# Fitting a nanobody to a SnoaL-like domain

How can one binder satisfy both charged and oily surfaces? This site, on a SnoaL-like domain-containing protein from Alphaproteobacteria, sets a helix bearing acidic and basic side chains beside hydrophobic strands and a C-terminal loop. Covering nonpolar groups pays, but burying an unpartnered charge is costly. All structures and binding outcomes here are computed, and none is measured experimentally.

Target sequence: MREEAVMLSKDELIDLVEKRYFNVMDEGRLDETLECLAADCVWNIYPAGIVLKGRDDDIRAAFEDAMARYPKMWHGNFEWTVDEAAQRVAAVFDVRLTDTNGNETELSNAKLFRIEDGKFKRLDLYFSSSDSVVNAPD

Starting nanobody: EVQLVESGGGLVQTGGSLRLSCTASGSMILFASLGWYRQVPGTQYELVAGIDGRTDTEYEDSVKGRFTISRDNAKNTLYLQMNSLKPEDTGMYYCAGKDILTGSDSWGQGTQVTVSS

Predicted complex (target, then binder):
């Protein structure tokens, strides 16, 4: 008897990414945010070419550091593209990050989610800038 | 917020070597790019060596073959190995990085390198 894979509907895929992942992340709930990820999830970040491997390894460490740097986060204004048959979601969205000094940064990002058995197996995050030049201090 | 702290500077004779270290207060993996910059008093900052998240490196022409940038993510440390030092390498050396999340720049306080004739 073949074990059946979990397949999510379009609405369930959007709910997973928006409500169970981003909204939970914005509430600072790290462990619950990570529950959306497969244990062997890989997160690619472009253009820098950074690869984070493992939900409980690189990815957890990155989230811990990000939440310490930016205790206030908001993700919203989502534009969705969903391939239900392939279990893939692409999102374009706005981000607001507030650091420990109260300084706010606003971004627009794109993120691609590949879902297997109801968990994120691969994440591809794209920033709009390729500028790697560090600006001199004032 | 993210702090970078340099060490390893000092006084050395022409032809000598120094190894600079830069330790980050957070994960080193959260920098999209890292680099060593130097400033001679009265001049602009110049990039000496840079490294990105894919470990691609770049070097200022005058240091190629003499300096090597590297990173050790497990130790949260960026290194600059400086060999065959020359008096014109004298300056304040800064570790700097670009935050992967926001693109914000972080700079250390600097470490002095002085190369005597």

Numbering runs sequentially along each chain, without an antibody scheme. Substitutions are always in the binder, and each mutant is compared with the parent, the best design so far.

## The binding loops and the target helix

What do Gly26Lys and Leu30Tyr do in CDR1?

Prediction: Predicted affinity falls. In the parent, Gly26 grazes target Asp65, and Leu30 rests against target Ala62, Asp65 and Arg69. Larger side chains may crowd this helix, but the mutant cannot be placed reliably, so the cause is uncertain.

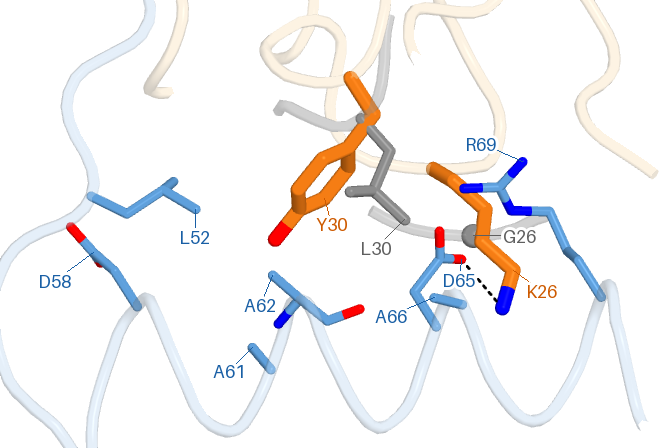
Leu30Tyr and Gly26Lys near target Ala62, Asp65 and Arg69, with old side chains gray, new ones orange and target residues blue. These views use one predicted model apiece and draw its polar contacts as dashes; the description keeps to bonds found in a majority of the models.

How do Asp99Tyr, Asp105Tyr and Ser106Asp fare in CDR3?

Prediction: Predicted affinity rises, and this mutant becomes the parent. Asp99 forms a salt bridge with target Arg69 and a hydrogen bond with Tyr70; Tyr99 instead lies against Arg69 and hydrogen-bonds to target Asp65. Asp106 takes over the salt bridge from a previously idle position. Tyr105 keeps contact with target Val134 but loses Asn135. Moving the charge plausibly makes room for a ring on the helix, though no substitution is tested alone.

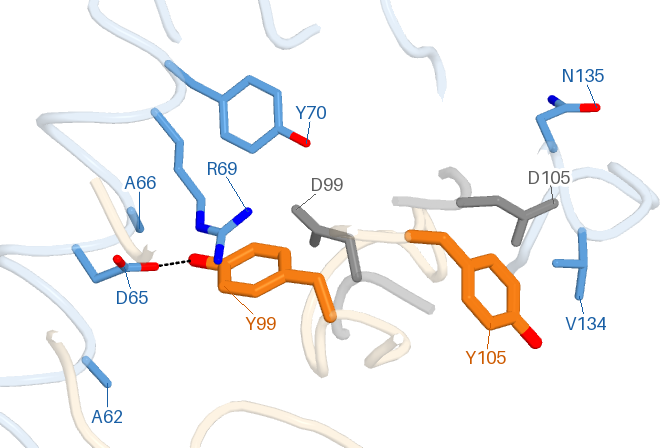
Asp99Tyr and Asp105Tyr with target Asp65, Arg69, Tyr70 and Val134.

What follows from Phe31Lys in CDR1 with Tyr99Arg?

Prediction: Predicted affinity falls sharply, leaving no dependable binding geometry. The parent's Tyr99 touches target Arg69 and its Phe31 lies close by, so the new positive charges may be repelled.

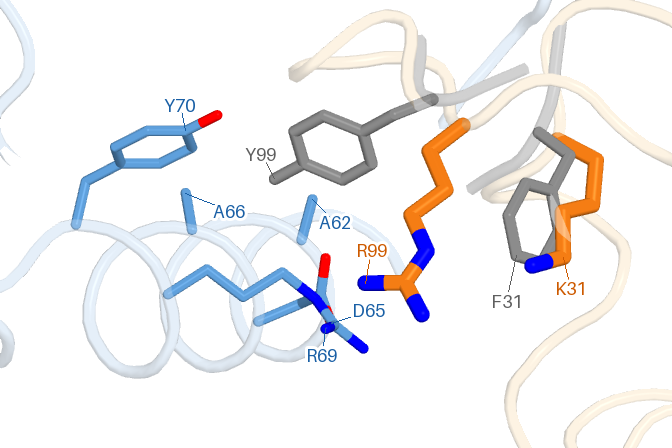
Tyr99Arg and Phe31Lys near target Asp65 and Arg69.

What about Ile29Leu in CDR1 with Tyr99Asp and Tyr105Trp?

Prediction: The combination is computed to be unfavorable. The binder shifts, Leu29 loses isoleucine's contact with target Leu52, and Trp105 meets target Ala136 and Pro137 instead of Val134. Asp99 regains target Arg69 while Asp106 loses it, so the extra acid brings no additional salt bridge.

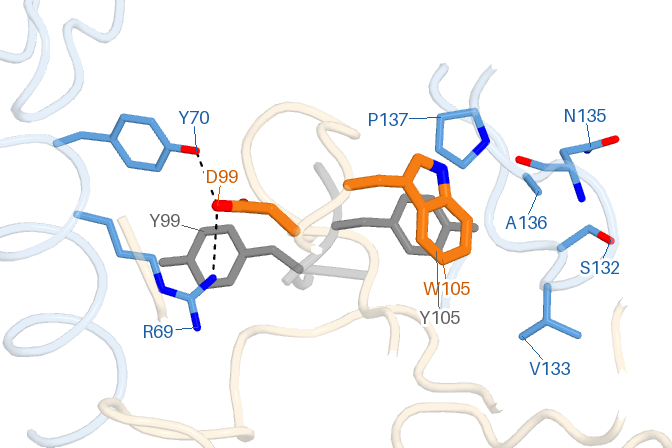
Tyr99Asp and Tyr105Trp with target Arg69, Tyr70, Ala136 and Pro137.

How does Tyr99Asp fare with Leu101Phe, also in CDR3?

Prediction: Predicted affinity drops. Leu101 touches target Trp43, whereas Phe101, in a shifted pose, meets target Ala66, Tyr70, Leu97 and Phe127. Asp99 again takes Arg69 from Asp106, and framework Trp107 loses its hold on target Val134 and Asn135. These losses may outweigh the ring's new contacts.

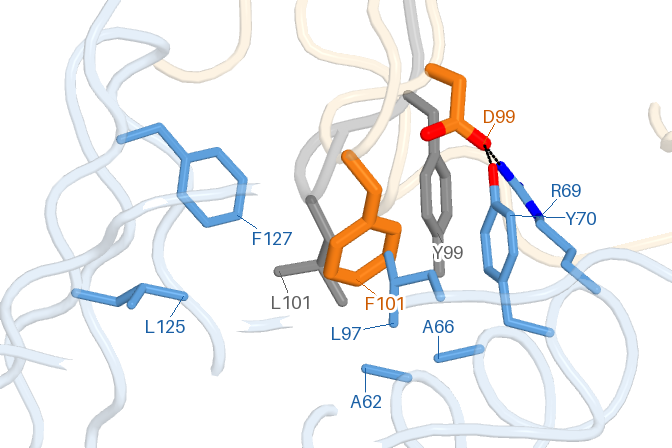
Leu101Phe and Tyr99Asp with target Arg69, Tyr70, Leu97 and Phe127.

And Tyr99Asp with just Ile29Leu?

Prediction: This pair is computed to be unfavorable. Leu29 keeps the contact with target Leu52, which points suspicion at Asp99. It gives up tyrosine's hydrogen bond to target Asp65 and replaces Asp106 at Arg69, while binder Leu101 leaves target Trp43.

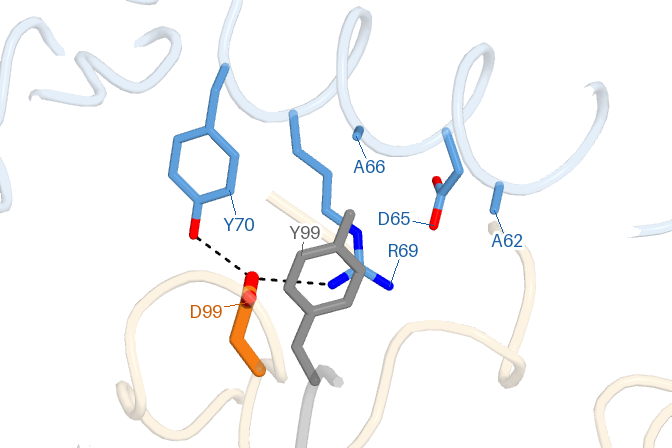
Tyr99Asp among target Asp65, Arg69 and Tyr70.

What do Leu101Val and Asp106Thr do in CDR3?

Prediction: Predicted affinity falls. The shorter Val101 touches target Tyr70 and Leu97 instead of Trp43, and neutral Thr106 cannot keep the salt bridge to Arg69. The binder also shifts, pulling its Trp107 from target Val134 and Asn135. Lost reach and lost charge could both contribute.

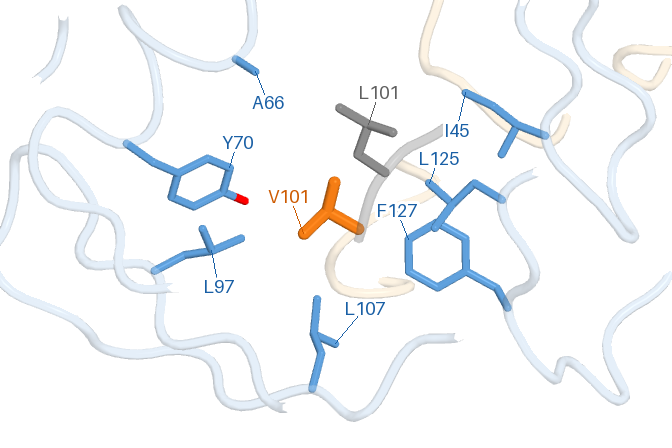
Leu101Val near target Tyr70, Leu97 and Phe127.

What happens with Leu30Val, Tyr99Glu and Asp106Glu?

Prediction: Together they are computed to be strongly unfavorable. All alter residues that touch the target helix in the parent, and Glu99 could bring negative charge close to target Asp65. With no trustworthy model of the complex, the blame cannot be assigned.

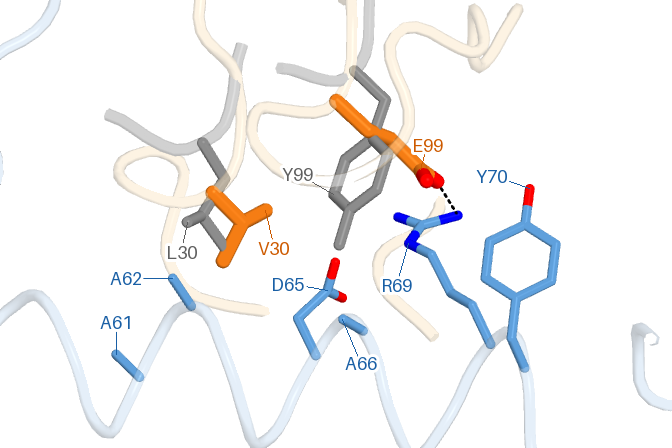
Tyr99Glu and Leu30Val near target Ala62, Asp65 and Arg69.

## The rim and the helix face

Does Ala32Val in CDR1 matter?

Prediction: Predicted affinity is essentially unchanged, and the parent stays. Alanine only brushes target Ala48 and Ile50. Valine sits more firmly against Ala48, apparently covering too little surface to count.

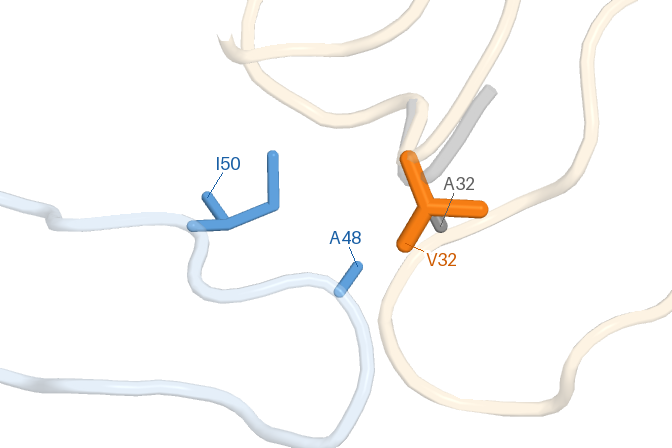
Ala32Val beside target Ala48 and Ile50.

What does Asp106Lys do alone?

Prediction: Predicted affinity falls steeply, and the binder's placement becomes uncertain. Lysine replaces the acidic partner of target Arg69 with a like charge, probably turning attraction into repulsion. Because nothing else changes, position 106 itself accounts for the result.

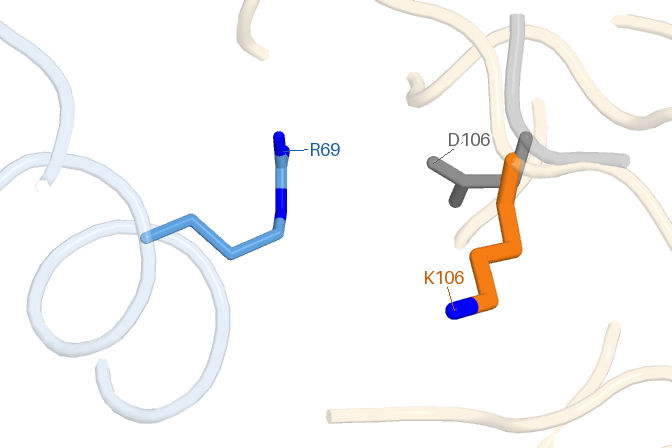
Asp106Lys with target Arg69.

How does Ala32Glu fare with Tyr99Asp?

Prediction: The pair is computed to be unfavorable. Glu32 reaches target Ala48, which offers no complementary charge. Asp99 trades tyrosine's bond to target Asp65 for bonds to Arg69 and Tyr70. Binder Leu101 leaves target Trp43, as in every return to Asp99, suggesting that position 99 influences how the loop sits.

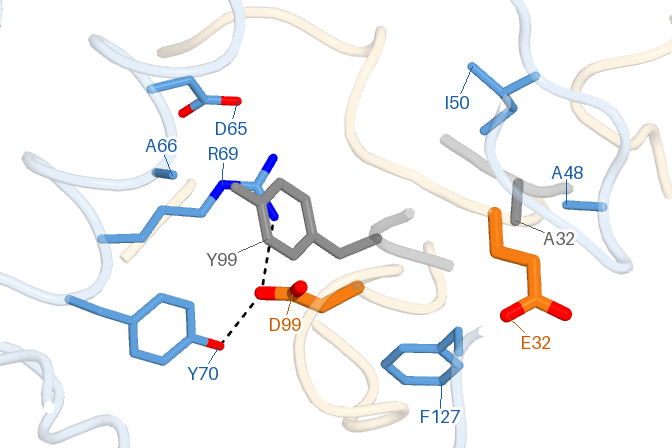
Tyr99Asp and Ala32Glu with target Ala48, Arg69 and Tyr70.

What comes of Arg54Ser in CDR2 with Tyr99Ile and Ser104Pro in CDR3?

Prediction: A large fall in predicted affinity follows, with no credible pose to inspect. The mutant removes the arginine lying against target Gly49 and the ring lying against Arg69. Proline, replacing a serine that skims target Tyr70, may also distort CDR3.

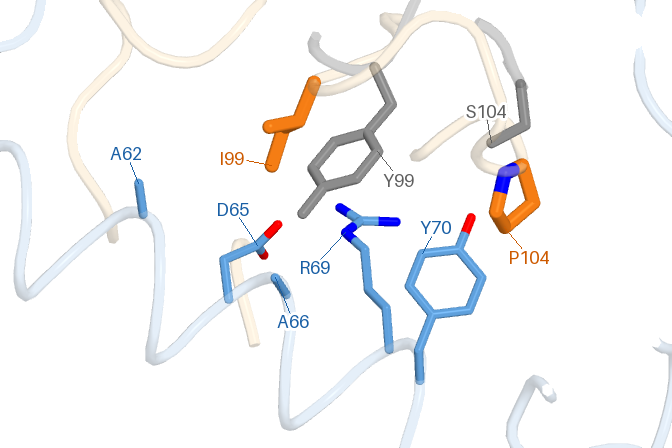
Tyr99Ile and Ser104Pro near target Arg69 and Tyr70.

What about Leu30Met with Tyr99Phe?

Prediction: Predicted affinity holds about level, so the parent is kept. Met30 touches target Ala61 and Ala62 in place of Ala62 and Asp65. Phe99 lacks the hydrogen bond to Asp65 but spreads across target Asp65, Ala66, Arg69 and Tyr70. The ring therefore seems more important than the hydroxyl.

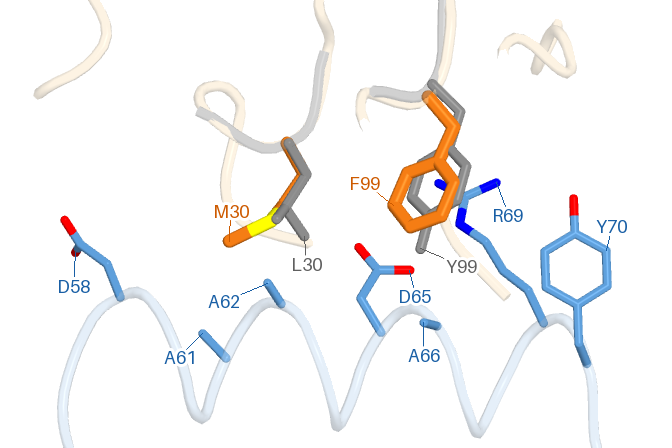
Tyr99Phe and Leu30Met along target Ala61, Ala62, Asp65 and Arg69.

## The strands and their surroundings

What do Ile29Val, Ala32Lys and Arg54Thr do together?

Prediction: They are computed to be unfavorable. Val29 loosens the contact with target Leu52, Thr54 loses Gly49, and Lys32, like alanine, hardly engages the target. In the shifted pose, binder Lys98 gains a salt bridge to target Asp131, which apparently cannot offset these losses and Trp107's departure from target Val134 and Asn135.

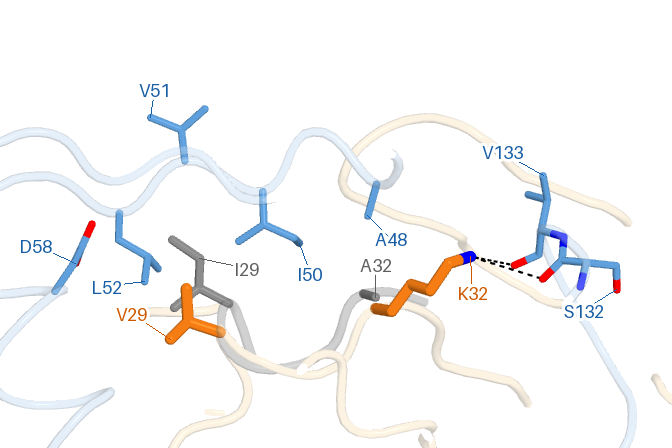
Ile29Val and Ala32Lys near target Ala48, Ile50 and Leu52.

How do Ile100Val and Leu101Phe fare in CDR3?

Prediction: Predicted affinity rises, making this the new parent. Val100 preserves isoleucine's contacts with target Ile45 and Ile50. Phe101 keeps target Trp43 and adds Ile45, Ala66, Leu125 and Phe127, filling a hydrophobic pocket. Since Phe101 is unfavorable when combined with Asp99 and Ile100, its benefit may depend on Tyr99, the smaller Val100, or both.

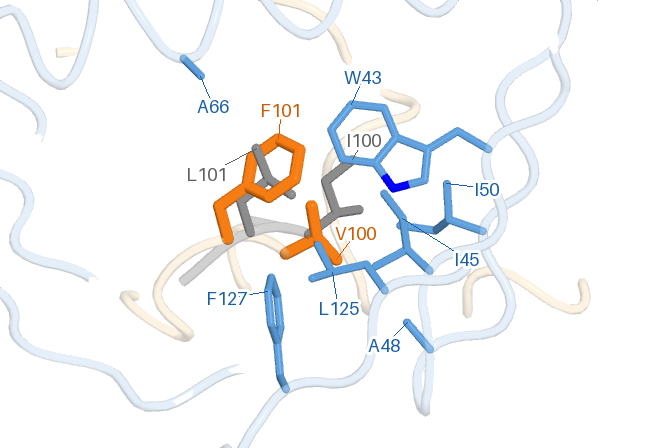
Leu101Phe and Ile100Val among target Trp43, Ile45, Ile50, Leu125 and Phe127.

What does Gly53Ala do in CDR2?

Prediction: The substitution is computed to be favorable and is carried forward. Glycine only skirts target residues 48 to 50, whereas alanine's methyl group settles against Ile50. Binder Arg54 gains a hydrogen bond to the backbone of target Ala48, perhaps because alanine steadies the loop.

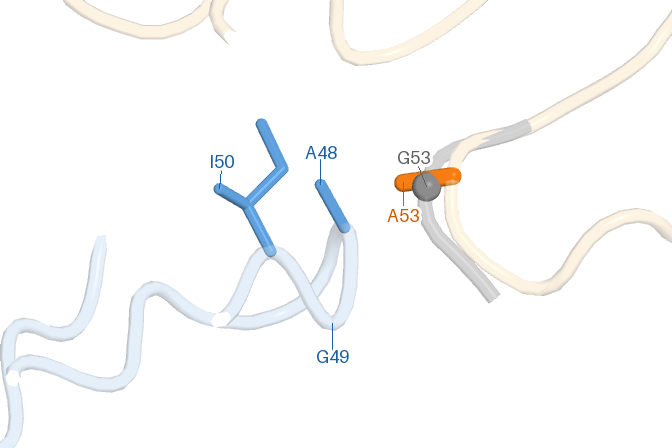
Gly53Ala beside target Ala48, Gly49 and Ile50.

## CDR1 and the target helix

What does Ser27Thr do?

Prediction: Predicted affinity falls. Ser27 hydrogen-bonds to target Asp65 through its backbone; in the mutant, Thr27 bonds through its side chain and binder Met28 supplies a backbone bond. The pose shifts, however, and binder Ile29 and Leu30 both leave target Leu52. That lost hydrophobic contact probably outweighs the polar gain.

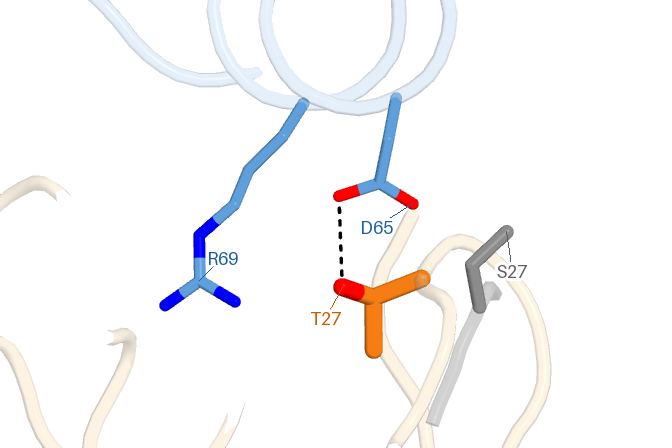
Ser27Thr with target Asp65 and Arg69, the old binder overlaid on the new pose.

## What the target wants

The best design carries Gly53Ala, Asp99Tyr, Ile100Val, Leu101Phe, Asp105Tyr and Ser106Asp. Its interface is modelled with confidence, and its predicted affinity is far above that of the starting nanobody.

Final sequence: EVQLVESGGGLVQTGGSLRLSCTASGSMILFASLGWYRQVPGTQYELVAGIDARTDTEYEDSVKGRFTISRDNAKNTLYLQMNSLKPEDTGMYYCAGKYVFTGSYDWGQGTQVTVSS

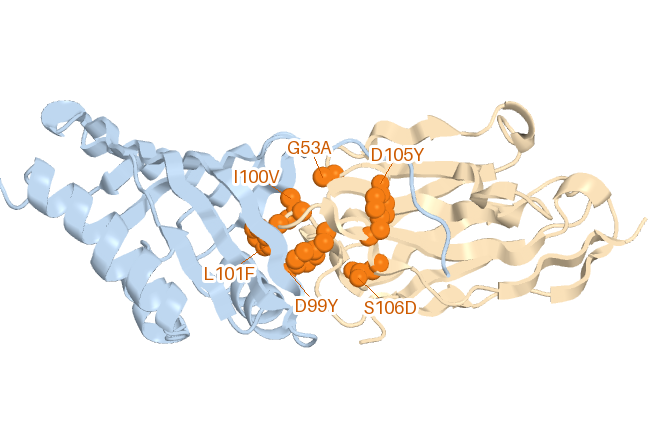
The final complex, with the target pale blue, the binder pale orange and side chains that differ from the start as orange spheres.

At the target helix, the predictions favor an aromatic ring at binder position 99 and aspartate at 106 to pair with target Arg69. On the strands, they favor Val100 together with Phe101, whose ring reaches target Trp43, Ile45 and Leu125, and a small Ala53 against target Ile50. Binder Ile29 and Leu30 cover target Leu52, while Arg54 bonds to the backbone of target Pro47 and Ala48. Tyr105 and framework Tyr37, Tyr45 and Trp107 hold the target's C-terminal loop, although none is tested alone.

The predictions argue against lysine at 106, threonine at 27 and, with less certainty because they come with other substitutions, charged side chains at 99. They also caution against buying a new contact with a shift that pulls the binder off target Leu52 or the C-terminal loop.